The surface covered by the binder is a mostly helical patch of a DUF1330 domain-containing protein from Hyphomonadaceae. A glutamine and a tyrosine from one helix lie alongside a stretch rich in alanines, with an aspartate and prolines nearby.

Target sequence: MPAFIVATVEIQDLDKFKAYATTIAGLAEQYGGESVVKGAAIDVLEGSAPAGERIVVTRFPDEASARAYIADPVYADGKARRAGAATVCMRLVVT

The binder is a 90-residue minibinder that meets this patch with its first helix and its first and third strands.

Starting design: SGKMVNQMLLRVTSLSGNTHEFPISASKKGLIELAKFMHYLRKKFPNSKLRVKPTSKEVPEDEGEKESKENMKKIEKIVKKEDKKDKKSQ

Co-folded model of the target and the binder:
């Protein structure tokens, strides 16, 4: 049963955000993760969202794979490097 | 105690392409231990490739967690042996 990590991202410091992206590069794939949306811009059709907000969607084979990815110390290191560089809302969706 | 949890497979592949797979518990504790073990293996044996794969198999939580600990010891021994072989072939 596929699981998705869905993140909305508002970047404040692009260099630090790139450092995060470099740190976690290839990590999701070790847990079977596949990029579905690679930080695409959001066009708001109803409601409101922060200007320049982007969306990242990664599909995993199951919930366990997605949770193992988030528990990885390399992800934690990347998250620490991202601190203060972006406003992130990250959701796990299990189908 | 009576709770059933899924199993995952940890696949390790040497530079020469030798591949070994072992069951790992997908319990909450099992996933944390797996992630730590993945990190440890990457640091100590950077030439081994690691991949986690889902399965549909379920086992009792306590049995699965015990099996995971035993399998991590087996995986480390195998990875160490393969790393030594890889270094001799360089």
């Amino acid at each position: 049963m596929p699981a998705f990590i869905v993140a909305t991202v508002e970047i404040q410091d692009l260099d630090k955000f790139k450092a995060y992206a470099t740190t976690i590069a290839g990590l999701a794939e070790q847990y079977g993760g596949e990029s579905v949306v690679k930080g695409a811009a959001i066009d708001v059709l109803e409601g409101s969202a922060p200007a320049g907000e982007r969306i990242v969607v990664t599909r995993f084979p199951d919930e366990a794979s997605a949770r193992a990815y988030i528990a990885d110390p390399v992800y934690a290191d990347g998250k620490a490097r991202r601190a203060g560089a972006a406003t992130v809302c990250m959701r796990l969706v299990v189908t | 105690s009576g709770k059933m949890v899924n199993q995952m497979l940890l696949r390790v592949t040497s530079l020469s392409g030798n591949t070994h797979e072992f069951p790992i518990s997908a319990s909450k504790k099992g996933l944390i231990e797996l992630a730590k073990f993945m990190h440890y293996l990457r640091k100590k044996f950077p030439n081994s490739k690691l991949r986690v794969k889902p399965t549909s198999k379920e086992v009792p939580e306590d049995e699965g967690e015990k099996e995971s600990k035993e399998n991590m010891k087996k995986i480390e021994k195998i990875v160490k042996k393969e790393d030594k072989k890889d270094k001799k072939s360089q």

Every structure and outcome here comes from computed predictions of the interface, and none has been checked by experiment. Each variant carries one binder mutation, made on the running best and compared with it.

Q: Binder Arg42, in the first helix, hydrogen bonds to target Gln30 and forms a salt bridge with target Asp72. What happens with Arg42 to Tyr?

A: Predicted affinity falls sharply, and the binder can no longer be placed with confidence. Tyrosine has no positive charge to offer the aspartate, so losing the salt bridge is a likely cause.

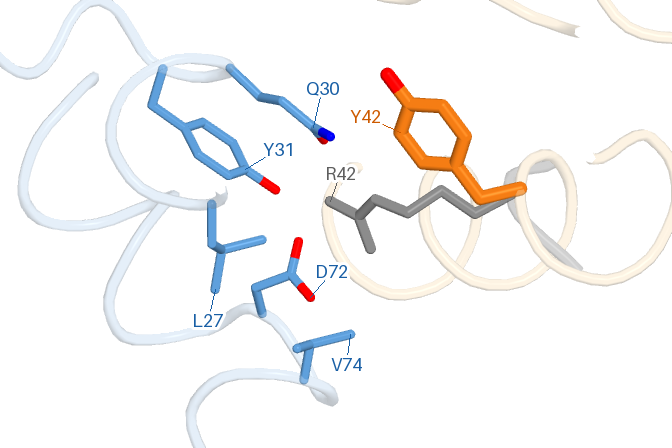
Arg42 to Tyr, laid onto the earlier design's pose, with the old side chain gray, the new one orange, and target residues including Gln30 and Asp72 blue. The close-ups each come from a single predicted structure, whose polar contacts are dashed; the text goes by what most predictions agree on, which may be fewer bonds.

Q: In the same helix, Met38 rests against target Tyr31. How does Met38 to Ile fare?

A: The modelled interaction gets much weaker, with no reliable arrangement of the two proteins. Isoleucine is still hydrophobic, but it is shorter and branches near the backbone, so it may not reach the ring as methionine does.

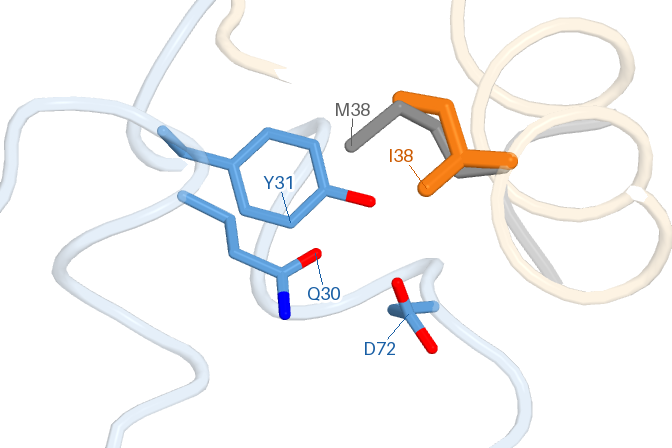
Met38 to Ile, beside target Gln30, Tyr31 and Asp72.

Q: Leu31, also in the binder's first helix, touches target Ala64. What about Leu31 to Phe?

A: This variant is predicted to bind more weakly, and its placement is uncertain. The aromatic ring may need more room than the target helix leaves.

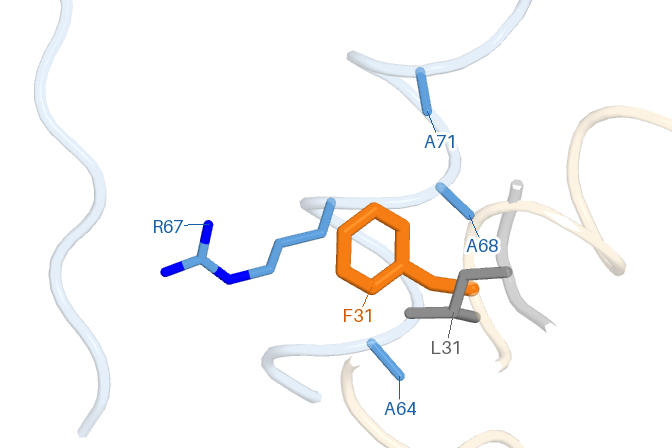
Leu31 to Phe, near target Ala64, Arg67, Ala68 and Ala71.

Q: His39, in that binder helix, lies against target Pro73. What does His39 to Leu do?

A: It brings a large fall in predicted affinity, leaving no dependable pose. A flat ring may suit the proline better than a branched side chain, though histidine's polarity could matter too.

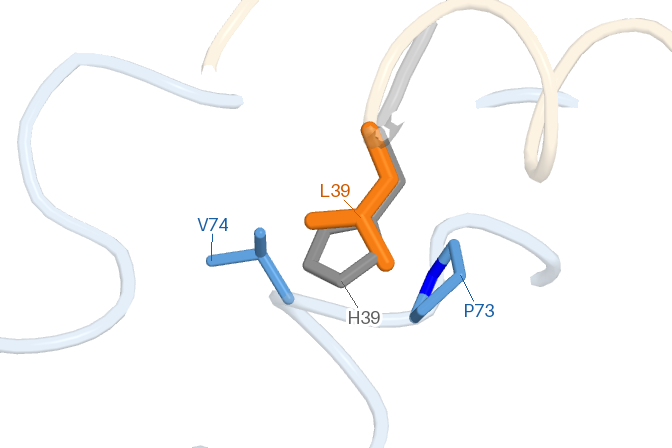
His39 to Leu, with target Pro73 and Val74.

Q: Back at the binder's contact with target Tyr31, what comes of Met38 to Gln?

A: Binding is predicted to be far weaker, and no clear docking emerges. Glutamine has roughly methionine's length, but its polar amide is probably a poor substitute for a hydrophobic tip against the ring.

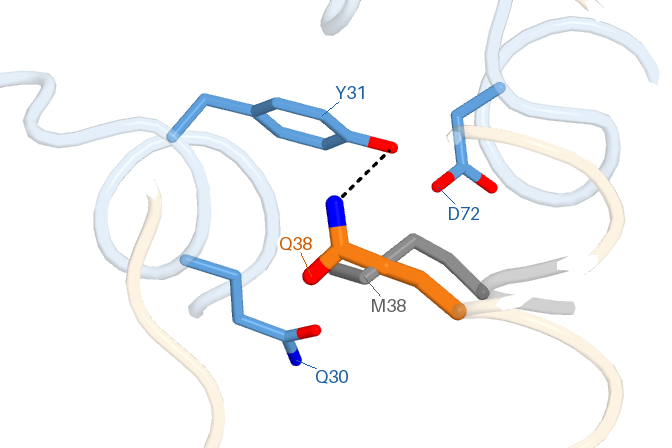
Met38 to Gln, beside target Gln30, Tyr31 and Asp72.

Q: Ala35, in the binder's first helix, sits against target Ala71 and Asp72. What follows from Ala35 to Arg?

A: The modelled interaction weakens greatly, and the binder's position becomes doubtful. Arginine could in principle pair with the aspartate, but there seems to be too little space for it.

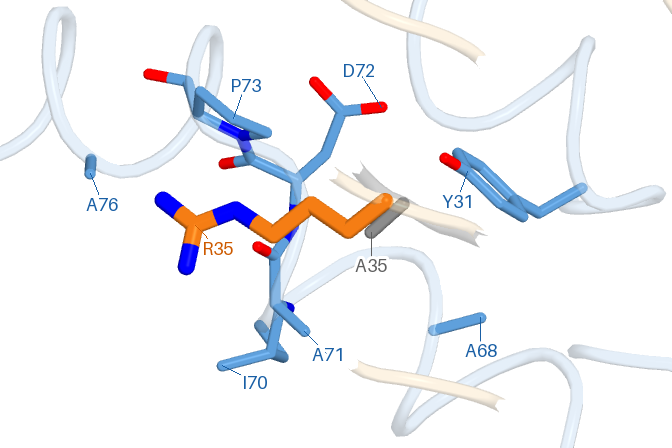
Ala35 to Arg, laid onto the earlier design's pose, among target residues including Tyr31, Ala71 and Asp72.

Q: Thr55 is in a binder loop and has no lasting contact with the target. What is the effect of Thr55 to Ser?

A: Predicted affinity rises, and this variant becomes the running best. Serine keeps the hydroxyl and drops a methyl group. It makes no consistent target contact either, so the contacts do not explain the gain.

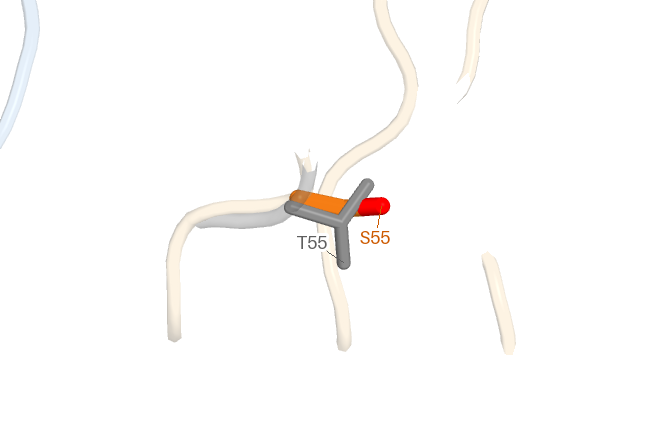
Thr55 to Ser, with no target residue close enough to draw.

Q: Binder Asp62, in the second helix, likewise has no regular partner on the target. How does Asp62 to Lys turn out?

A: The variant is predicted to bind much more weakly. Lysine finds no steady partner either. Reversing the charge might disturb the binder's own structure or its longer-range electrostatics, but the contacts give no answer.

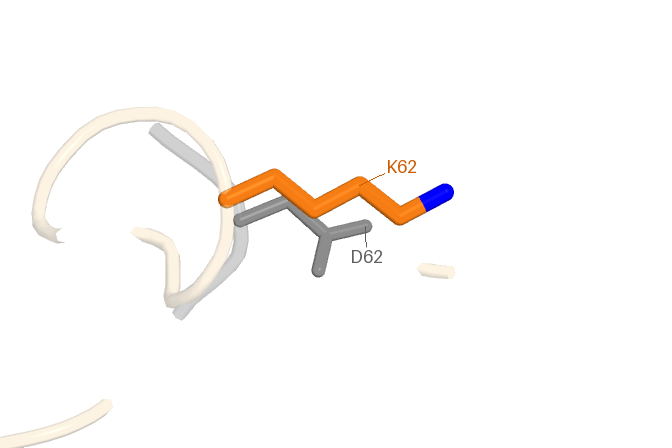
Binder Asp62 to Lys, with no target residue near enough to show.

Q: Binder Leu31 still touches target Ala64. What happens with Leu31 to Arg?

A: Predicted affinity falls steeply, and the complex has no trustworthy geometry. A long, charged side chain is probably hard to accommodate against a small nonpolar one, and nearby target Arg67 may repel it.

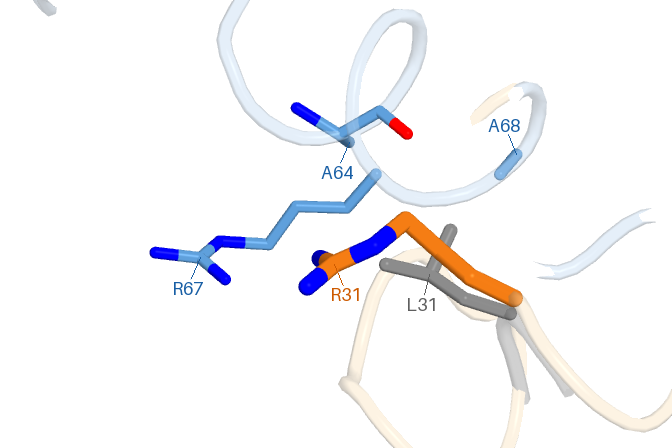
Leu31 to Arg, laid onto the earlier design's pose, near target Ala64, Arg67 and Ala68.

Q: Arg51, on the binder's third strand, hydrogen bonds to the backbone of target Glu29 and leans on target Gln30. What does Arg51 to Gln change?

A: The modelled interaction gets much stronger, and Gln51 joins Ser55 in the running best. Glutamine keeps both contacts and adds a hydrogen bond to the backbone of target Gln30. Its shorter side chain, with an amide that can both donate and accept, likely matches this stretch of backbone better.

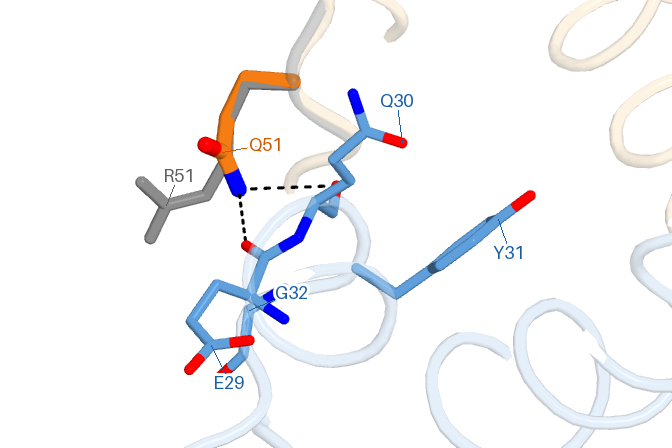
Arg51 to Gln, alongside target Glu29, Gln30, Tyr31 and Gly32.

Q: Next along the strand, Val52 makes a backbone-to-backbone hydrogen bond with target Gln30 and nestles against target Tyr31. How does Val52 to Met do?

A: Far weaker binding is predicted, without a convincing pose. The longer side chain may push the strand away from the target and strain the backbone hydrogen bond.

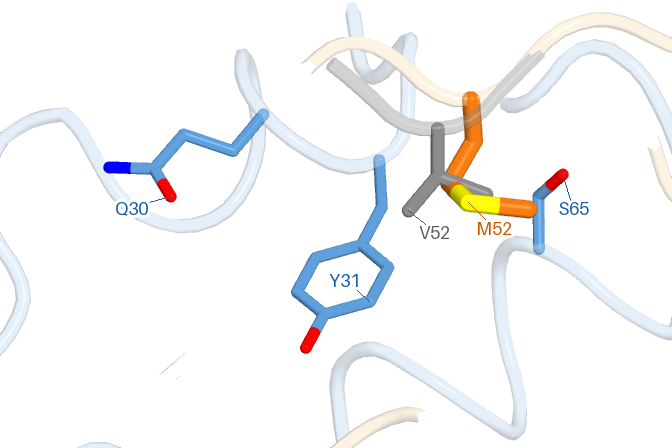
Val52 to Met, with target Gln30, Tyr31 and Ser65.

Q: Given those same contacts with target Gln30 and Tyr31, what about Val52 to Leu?

A: Again predicted affinity falls a long way, and the placement is unresolved. Leucine is only one carbon larger, which suggests a snug site. Valine's branching near the backbone also tends to suit strands.

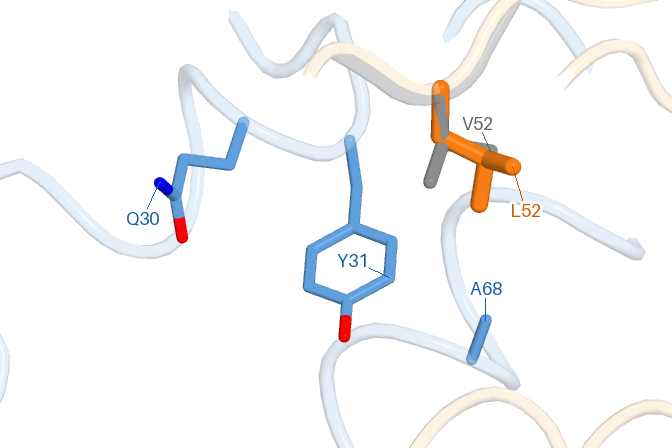
Val52 to Leu, laid onto the earlier design's pose, near target Gln30, Tyr31 and Ala68.

Q: In the running best, binder Leu31 touches both Ala64 and Arg67 of the target. What comes of Leu31 to Val?

A: The variant is predicted to bind more tightly, so Val31 is carried forward with Gln51 and Ser55. Valine keeps both contacts and adds target Ala68. Together with the phenylalanine and arginine results, this suggests that a compact hydrophobic residue lets the helices fit more closely.

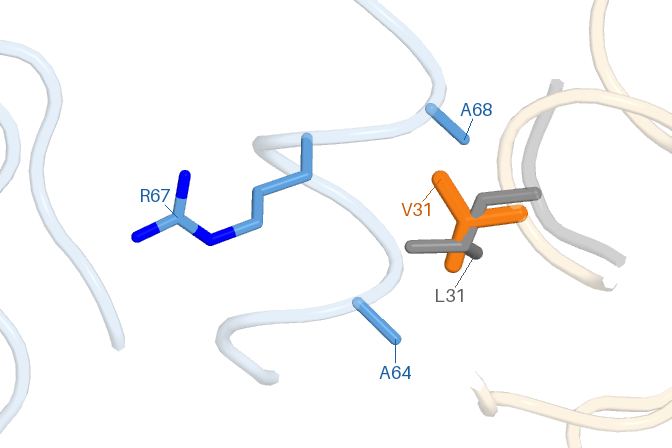
Leu31 to Val, beside target Ala64, Arg67 and Ala68.

Q: Binder Ala35 remains against target Ala71 and Asp72. What is the effect of Ala35 to Met?

A: The modelled interaction gets far weaker, and no firm binding position is found. Since a charged and a hydrophobic replacement both fare badly, size is the likely problem.

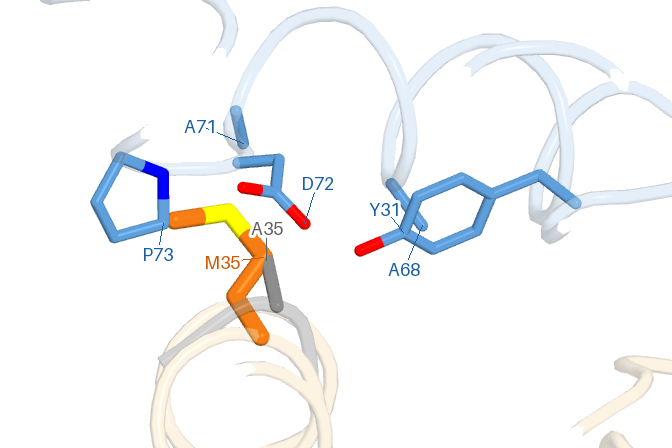
Ala35 to Met, among target Tyr31, Ala68, Ala71, Asp72 and Pro73.

Q: Binder Arg42 still links target Gln30 and Asp72. How does Arg42 to Val fare?

A: There is a large drop in predicted affinity. Valine only grazes target Gln30, making neither the hydrogen bond nor the salt bridge. Binder Gln51 also loses its packing and its backbone-directed hydrogen bond with that glutamine, so the arginine may help hold neighboring contacts in place.

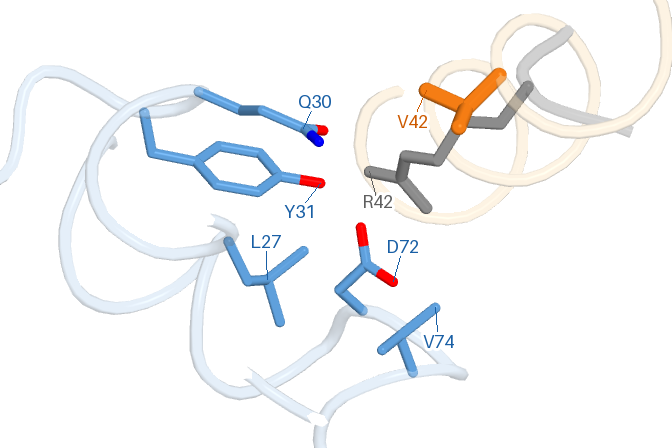
Arg42 to Val, with target residues including Gln30, Tyr31 and Asp72.

Q: With those same arginine contacts in place, what does Arg42 to Tyr do on the present running best?

A: As on the starting design, it is predicted to bind much more weakly and cannot be docked with confidence. The gains elsewhere apparently do not make up for the arginine's polar contacts.

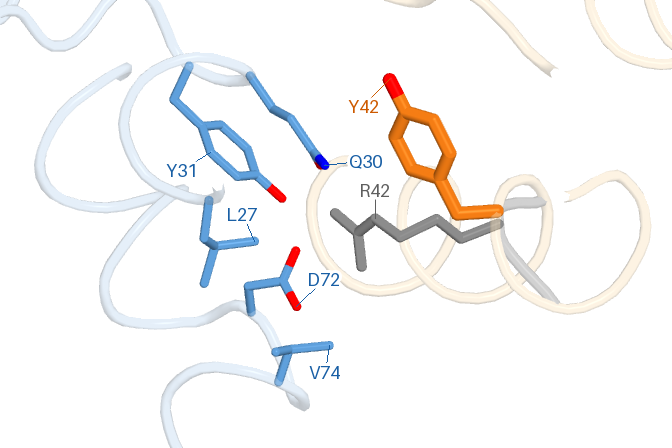
Arg42 to Tyr, near target Leu27, Gln30, Tyr31, Asp72 and Val74.

Q: Binder Met38 now lies against both Gln30 and Tyr31 of the target. What happens with Met38 to Val?

A: Predicted affinity falls. Valine merely brushes target Gln30, Tyr31 and Asp72, although binder Ala35 gains a contact with target Ala68. Taken with isoleucine and glutamine, this suggests that the position needs both reach and hydrophobicity.

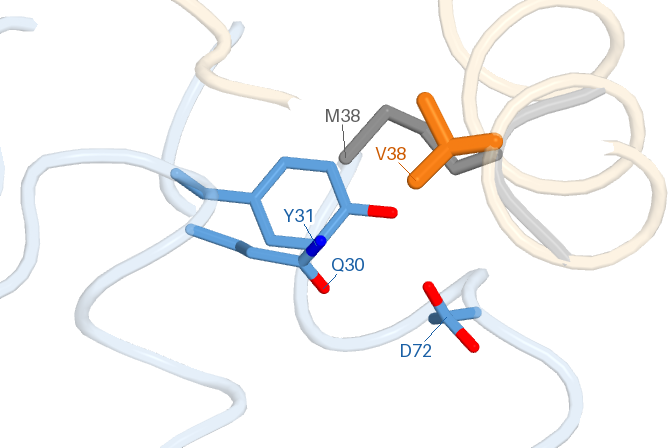
Met38 to Val, beside target Gln30, Tyr31 and Asp72.

Q: Leu50, on the binder's third strand, makes only glancing contact with target Gln30. What does Leu50 to Arg do?

A: Predicted affinity is about unchanged, and the running best keeps its leucine. Arginine touches target Gln30 just as lightly, while binder Met38 loses its contact with that residue. Position 50 seems to contribute little to the interface.

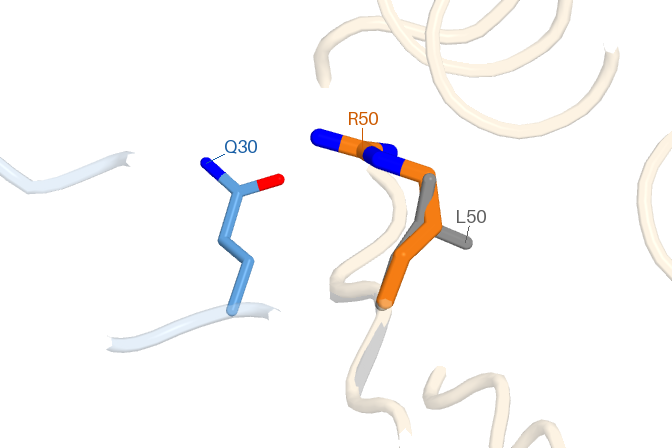
Leu50 to Arg, near target Gln30.

The best design overall combines Leu31 to Val, Arg51 to Gln and Thr55 to Ser. It is predicted to bind far more tightly than the start, with a confidently modelled interface.

Final design: SGKMVNQMLLRVTSLSGNTHEFPISASKKGVIELAKFMHYLRKKFPNSKLQVKPSSKEVPEDEGEKESKENMKKIEKIVKKEDKKDKKSQ

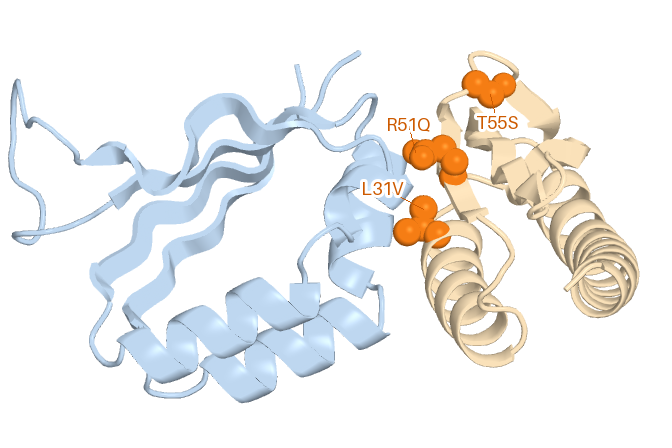
The whole final complex, with the target pale blue, the binder pale orange, and side chains that differ from the start as orange spheres.

Around target Gln30, the predictions favor a polar network: an arginine at binder position 42 that also pairs with target Asp72, a glutamine at 51 bonding to the backbone of target Glu29 and Gln30, and a backbone hydrogen bond from binder Val52. Against target Tyr31, they favor that compact valine and the long, hydrophobic binder Met38.

Along the target's alanine-rich stretch, small side chains do best, namely binder Val31 and Ala35, with binder His39 against target Pro73. Binder Met8 and Pro54 touch target Ala64 and Pro61 respectively, though no variant tests them.

The predictions argue against added bulk at binder positions 31, 35 and 52, shorter or polar residues at 38, leucine at 39, and giving up the arginine at 42. Away from the interface, they favor serine at binder position 55 and aspartate over lysine at 62, for reasons the contacts do not reveal.